The target is a GIY-YIG domain-containing protein from Paenibacillus, and the sequence used here may be just one domain of it.

Target sequence: MNPEDIGQRYIYVIQLENENVYVGQTPYLAKRLDEHKRGKASKWSKIHKYEYLIDRYDAGICTSVQAEILENETVLKNMKERGWRKVRGGHLSAIEEKEILRVMIKYRDKYKIDKDYFDVLVNELDDDMKIELSRYIQ

The starting design is a minibinder of 83 residues: MKKEEGEKIIKEMKEKLEKIYKKGEGSKNFIAIYIEYDTALQDLDQFFEEGDLDDDLKEILLKLFDESEEKKKVILKKIKKAQ

The site on the target takes in the N-terminal loop from Asn2 to Ile6, strand residues Gln8 and Tyr10, loop residues Pro27 and Tyr28, and a helix bearing Leu29, Ala30, Lys31, Asp34, Glu35 and Arg38. The binder faces it with its second and third helices. All structures and binding outcomes here are computational estimates, and none has been measured. Each trial alters the parent, meaning the best design so far, and is compared with it.

Trial 1 changes Gln42 to Ser, Glu69 to Arg and Leu76 to Ala. Provided these changes are present, the binder's hold on the target is predicted to loosen greatly. In the parent, Gln42 lies against target Gln8 and Tyr28 and hydrogen-bonds to the backbone of Pro27. Glu69 touches target Tyr28 and forms a salt bridge with Lys31, while Leu76 only grazes target Glu4. The variant cannot be placed reliably, but serine may be too short for that hydrogen bond, and arginine would face a like charge.

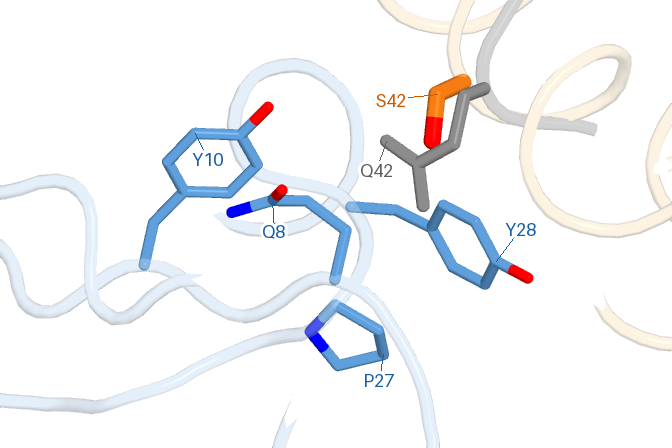
Gln42 to Ser beside target Gln8, Tyr10, Pro27 and Tyr28, with the old side chain gray, the new one orange and the target's residues blue. In every panel, a dashed line is a polar contact in that particular model; the text follows the consensus of the predictions, so the two can differ.

Trial 2 changes Leu41 to Lys and Leu62 to Phe. It would seem from the prediction that this pair leaves affinity lower. Leu41, in the second helix, rests on target Tyr28, and Leu62, in the third, on target Lys31. No dependable pose emerges, though a charge beside the ring or extra bulk beside the lysine could each disturb the fit.

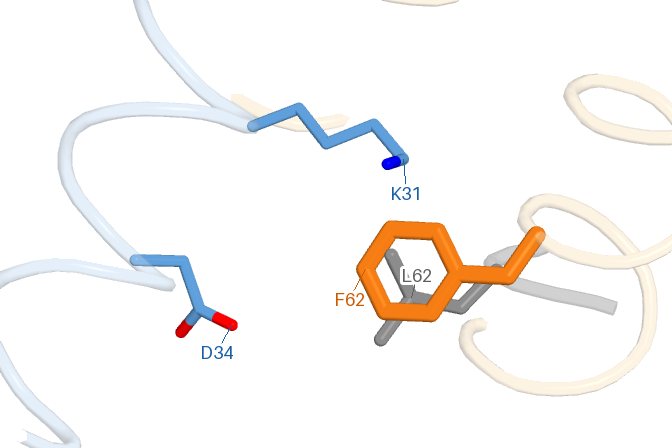
Leu62 to Phe, with target Lys31 and Asp34.

Trial 3 changes Lys80 to Ile and Gln83 to Lys. Predicted binding, given these changes, stays about level. Position 80 skims the target's N-terminal loop both before and after, and the binder's terminal residue loses its contact with target Pro3. Elsewhere, binder Tyr34 gains a hydrogen bond to the backbone of target Ile6, while binder Glu49 loses its salt bridge with target Arg56. These shifts may roughly cancel.

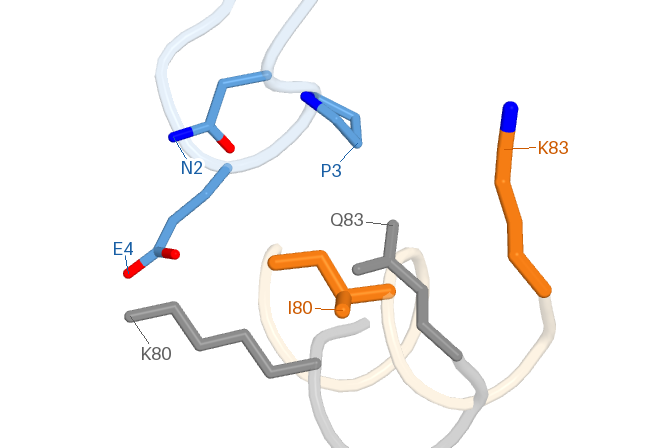
Lys80 to Ile and Gln83 to Lys, near target Asn2, Pro3 and Glu4.

Trial 4 changes Phe48 to Val, Phe65 to Glu and Gln83 to His. If these changes are made, the binder is expected to bind worse. Phe48 covers target Ala30, Lys31 and Asp34, Phe65 lies against target Tyr28 and Lys31, and Gln83 touches target Pro3. The variant's placement is uncertain. Valine may offer too little reach, and glutamate puts a charge where a nonpolar side chain sat.

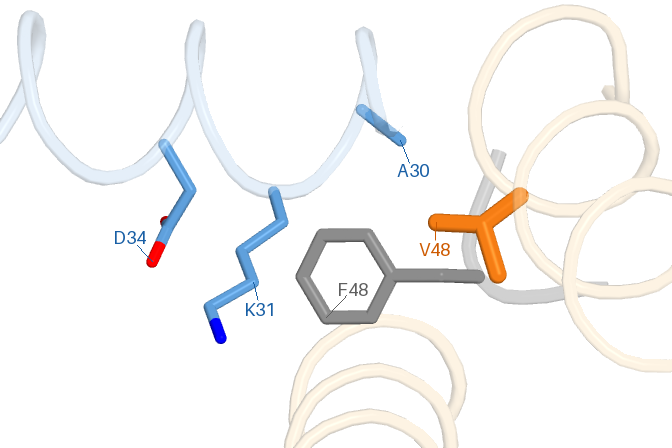
Phe48 to Val, with target Ala30, Lys31 and Asp34.

Trial 5 changes Phe48 to Arg, Glu49 to Tyr and Lys72 to Tyr. The variant's modelled grip on the target loosens sharply. Besides the Phe48 contacts, the parent has Glu49 touching target Ala30 and pairing with Arg56, and Lys72 hydrogen-bonding to target Tyr28. With no trustworthy pose, we can only infer that arginine sits poorly near target Lys31, or that the tyrosines cannot replace those polar links.

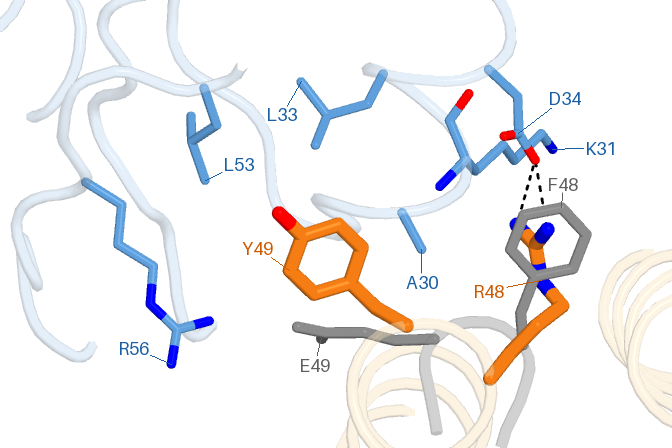
Phe48 to Arg and Glu49 to Tyr, with target Ala30, Lys31, Asp34 and Arg56 among the residues drawn.

Trial 6 changes Glu5 to Leu and Glu36 to Gln. Provided both are present, the predicted hold stays much the same. Neither position, in the first and second helices respectively, keeps a contact with the target before or after. The bridge from binder Glu49 to target Arg56 disappears again, which suggests that it contributes little.

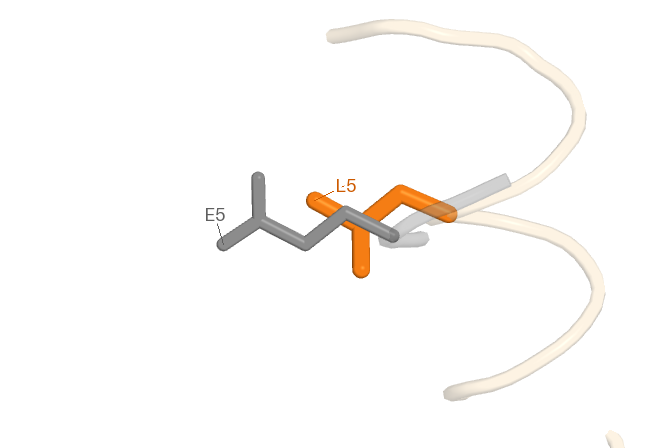
Glu5 to Leu, with no target residue close enough to be drawn.

Trial 7 changes Phe48 to Tyr and Phe65 to His. It would seem that these changes leave computed affinity far lower. Both original rings flank target Lys31, and both replacements are aromatic but more polar. The model finds no convincing pose. Burying a hydroxyl or a ring nitrogen without a partner is costly, which may be the trouble at either position.

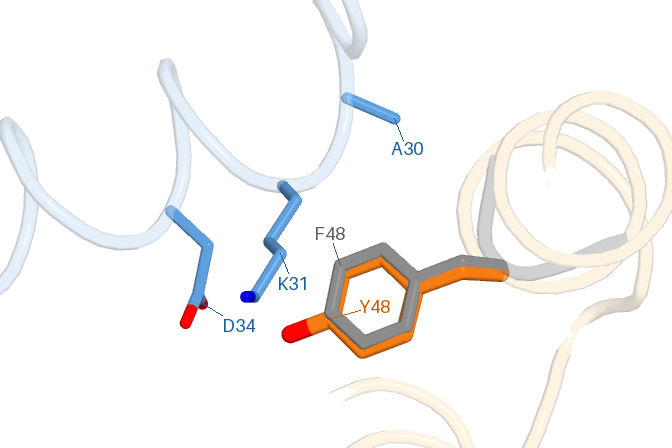
Phe48 to Tyr, laid onto the parent's pose beside target Ala30, Lys31 and Asp34.

Trial 8 changes Leu76 to Trp and Lys80 to Ile. Predicted binding, given this pair, rises. Where leucine in the third helix only brushed target Glu4, tryptophan spreads across Asn2, Glu4, Asp5 and Ile6, its broad ring apparently large enough to reach the loop. Ile80 makes no lasting contact here and brought no net gain alongside its partner in trial 3, so Trp76 is the likelier cause. Both changes pass into the new parent.

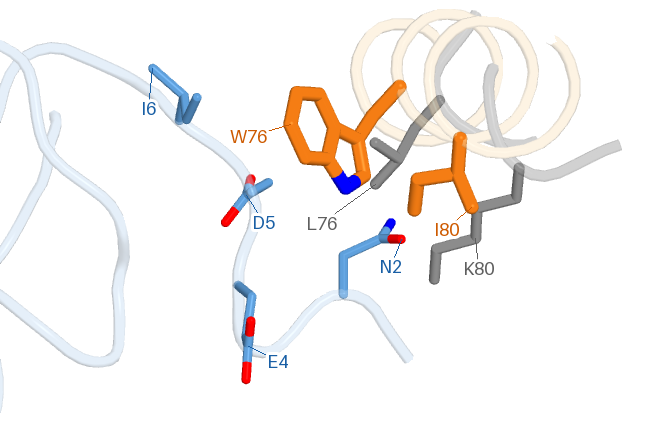
Leu76 to Trp and Lys80 to Ile, beside target Asn2, Glu4, Asp5 and Ile6.

Trial 9 changes Phe30 to Pro, Phe48 to Leu and Lys58 to Arg. If these are made, the binder is predicted to bind better. Leu48 keeps the contacts with target Ala30 and Lys31 but gives up Asp34. Arg58 preserves the lysine's salt bridge to target Asp34, although it comes near the like charge of target Arg38. Binder position 30 stays off the interface, and binder Glu49 slips from target Ala30. The contacts do not explain the gain. All three changes are carried forward.

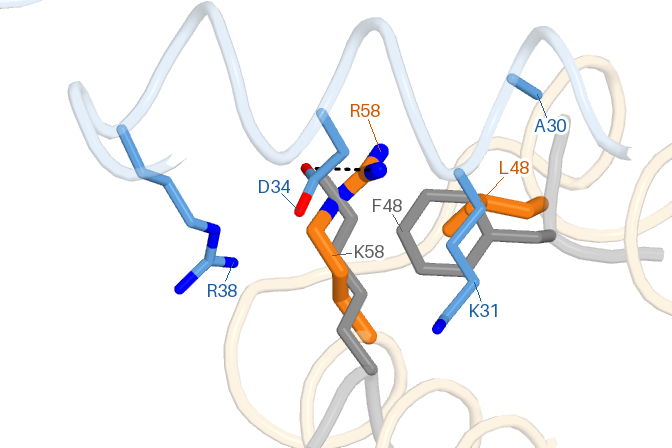
Phe48 to Leu and Lys58 to Arg, with target Ala30, Lys31, Asp34 and Arg38.

Trial 10 changes Met13 to His, Gly24 to Ser and Lys77 to Glu. The modelled grip neither tightens nor loosens appreciably. The first two lie in the first helix and the other in the third, and none engages the target steadily in either form. The parent stays as it is.

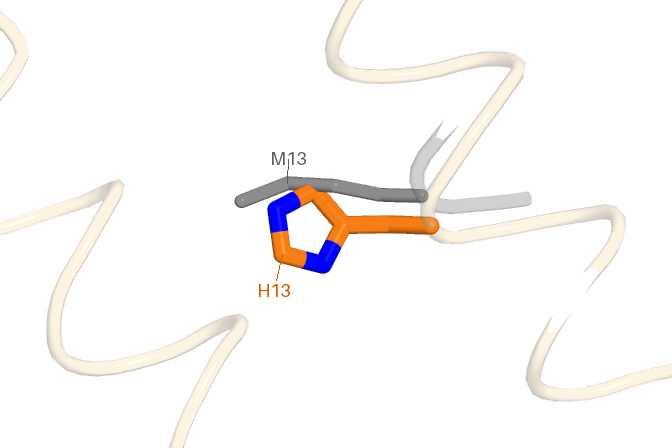
Met13 to His, with no target residue near enough to be shown.

Trial 11 changes Leu41 to Trp, Asp45 to Arg and Glu49 to Asp. Provided these are present, the hold is expected to loosen greatly. In the parent, Leu41 meets target Tyr28 and Glu49 pairs with target Arg56. Asp45 nestles against target Tyr28 and Ala30 and accepts hydrogen bonds from the backbone of Leu29, Ala30 and Lys31. Exposed amide groups at the start of a helix suit a small carboxylate, and arginine cannot accept their bonds. That is a plausible cause, though the variant has no reliable pose.

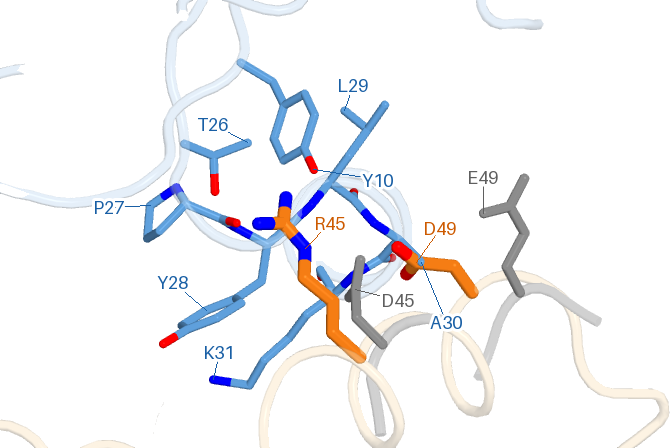
Asp45 to Arg and Glu49 to Asp, laid onto the parent's pose, with target Tyr28, Leu29, Ala30 and Lys31 among those drawn.

Trial 12 changes Ile35 to Phe, Phe65 to Met and Lys77 to Glu. It would seem that these leave predicted affinity higher. Phe35, in the second helix, reaches target Ile6, with which isoleucine had no steady contact. Met65 retains the contacts with target Tyr28 and Lys31, and Glu77 remains off the interface. The new hydrophobic contact or methionine's flexibility could each help, and the trial cannot separate them. This variant becomes the parent.

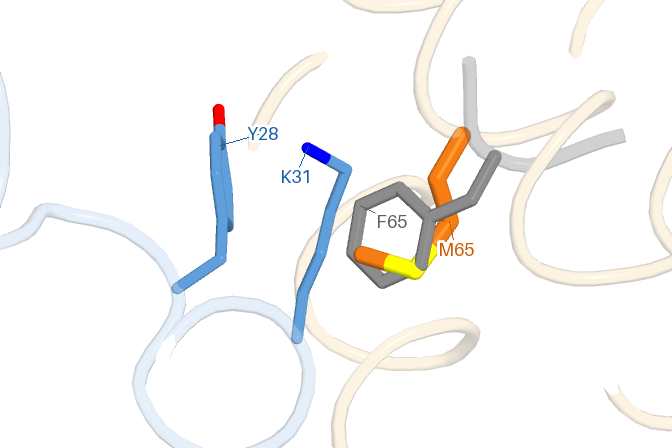
Phe65 to Met, with target Tyr28 and Lys31.

Trial 13 changes Leu41 to Val, Asp45 to Ala and Ile80 to Ala. Computed binding, given these changes, drops steeply. Val41 still touches target Tyr28, as does Ala45, but the backbone hydrogen bonds to target Leu29, Ala30 and Lys31 are gone. Ala80 also loses the contact with target Pro3 that Ile80 makes in this parent. The missing hydrogen bonds are the most likely explanation, although no change is tested alone.

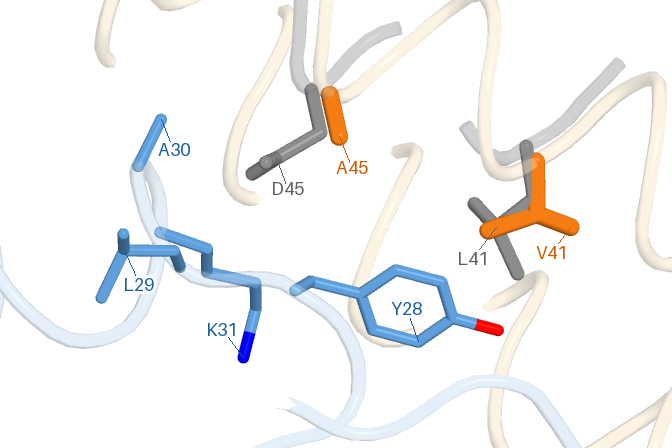
Leu41 to Val and Asp45 to Ala, beside target Tyr28, Leu29, Ala30 and Lys31.

Trial 14 changes Leu41 to Trp, Glu59 to Trp and Ile80 to Tyr. If these are made, the binder is predicted to bind far worse. In the parent, these positions meet target Tyr28, Arg38 and Pro3 respectively, with Glu59 forming a salt bridge. The variant cannot be positioned with confidence. Large rings may crowd the interface, and tryptophan cannot supply the glutamate's charge.

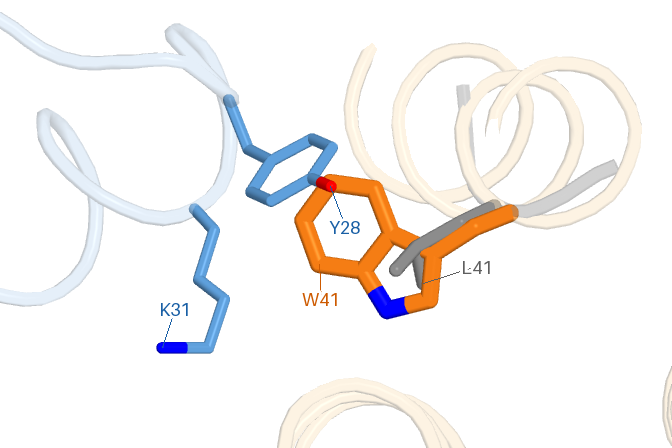
Leu41 to Trp, laid onto the parent's pose near target Tyr28 and Lys31.

Trial 15 changes Tyr34 to Phe, Gln42 to Val and Arg58 to His. The modelled grip loosens a great deal. Without its hydroxyl, binder residue 34 loses hydrogen bonds to target Asp5 and the Ile6 backbone. Val42 drops the bond to the target's Pro27 backbone and hardly meets Tyr28, while His58 touches target Asp34 without a salt bridge. Binder Trp76 gains contact with target Pro3, but binder Leu62 leaves target Lys31. Together, the lost polar links probably account for the decline.

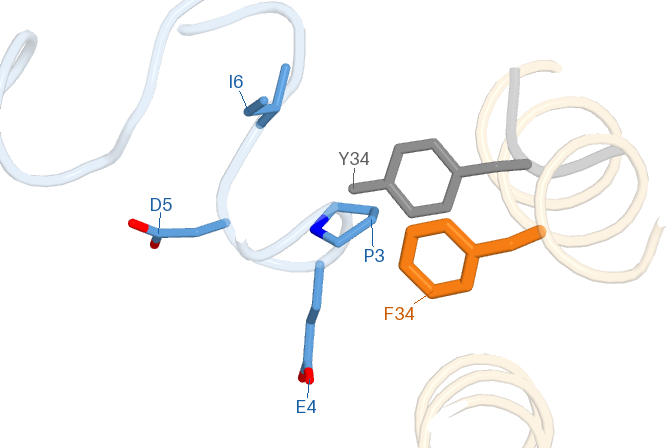
Tyr34 to Phe, with target Pro3, Glu4, Asp5 and Ile6.

Trial 16 changes Glu49 to Tyr, Asp66 to Leu and Glu69 to Arg. Provided these are present, the predicted hold loosens markedly. Asp66 and Glu69 both form salt bridges with target Lys31 in the parent. Leu66 makes no stable contact, and Arg69, though still against target Tyr28, brings positive charge near target Arg9 and Lys31. Neither a closer fit of Tyr49 to target Ala30 nor removing Asp66 from beside target Glu35 appears to compensate.

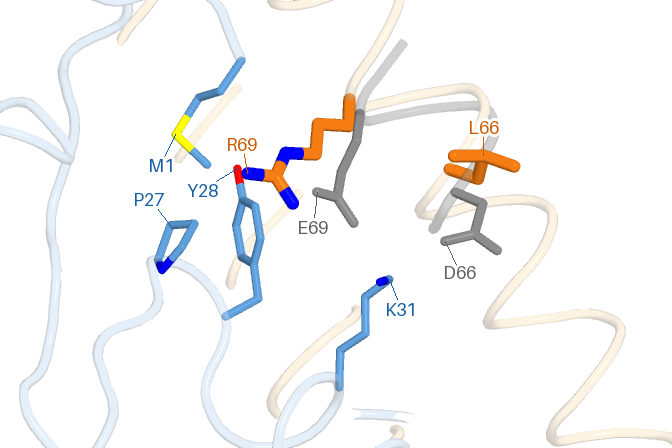
Asp66 to Leu and Glu69 to Arg, with target Met1, Pro27, Tyr28 and Lys31.

Trial 17 changes Leu41 to Glu, Asp45 to Tyr and Glu49 to Trp. It would seem that these leave computed affinity much lower. No credible pose results. Glutamate would put a charge against target Tyr28, tyrosine is probably too bulky for the aspartate's backbone bonds, and tryptophan adds bulk where Glu49 only grazed target Ala30.

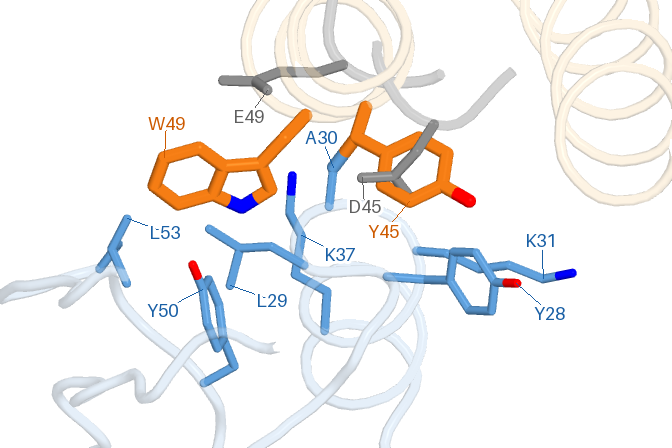
Asp45 to Tyr and Glu49 to Trp, with target Tyr28, Leu29, Ala30 and Lys31 among the residues shown.

The best design is therefore that of trial 12, which also carries the changes from trials 8 and 9. It is predicted to bind far better than the start, with a confidently modelled interface.

Final sequence: MKKEEGEKIIKEMKEKLEKIYKKGEGSKNPIAIYFEYDTALQDLDQFLEEGDLDDDLREILLKLMDESEEKKKVIWEKIIKAQ

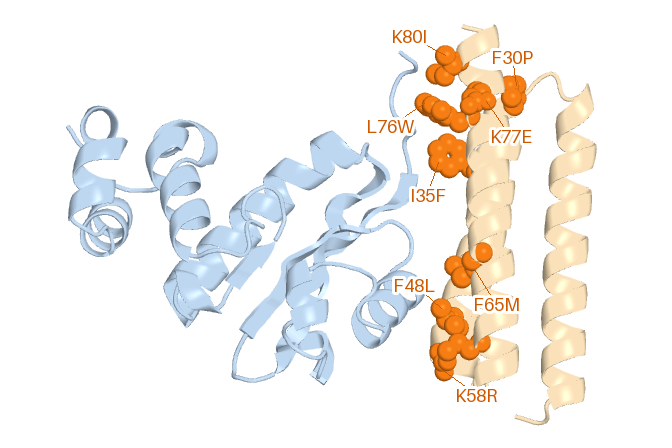
The final complex, with the target pale blue, the binder pale orange and side chains that differ from the start as orange spheres.

Since changes always come in groups, what this target wants is partly inferred. The predictions favor a binder centered on target Tyr28 and Lys31. Binder Asp45 accepts backbone hydrogen bonds at the start of the target helix, Gln42 bonds to the target's Pro27 backbone, and Asp38 and Lys72 bond to target Tyr28. Around them belong nonpolar side chains of moderate size: leucine at binder positions 41, 48 and 62, and methionine at 65.

The predictions also favor complementary charges, with binder Asp66 and Glu69 facing target Lys31, Arg58 facing target Asp34, and Glu59 facing target Arg38. Aromatic bulk appears welcome at the target's N-terminal loop, where binder Trp76 and Phe35 provide surface, Tyr34 supplies hydrogen bonds and Ile80 meets target Pro3. The models argue against replacing Asp45 or Leu41, shortening Gln42, putting polar side chains at binder positions 48 and 65, or bringing positive charge up to target Lys31.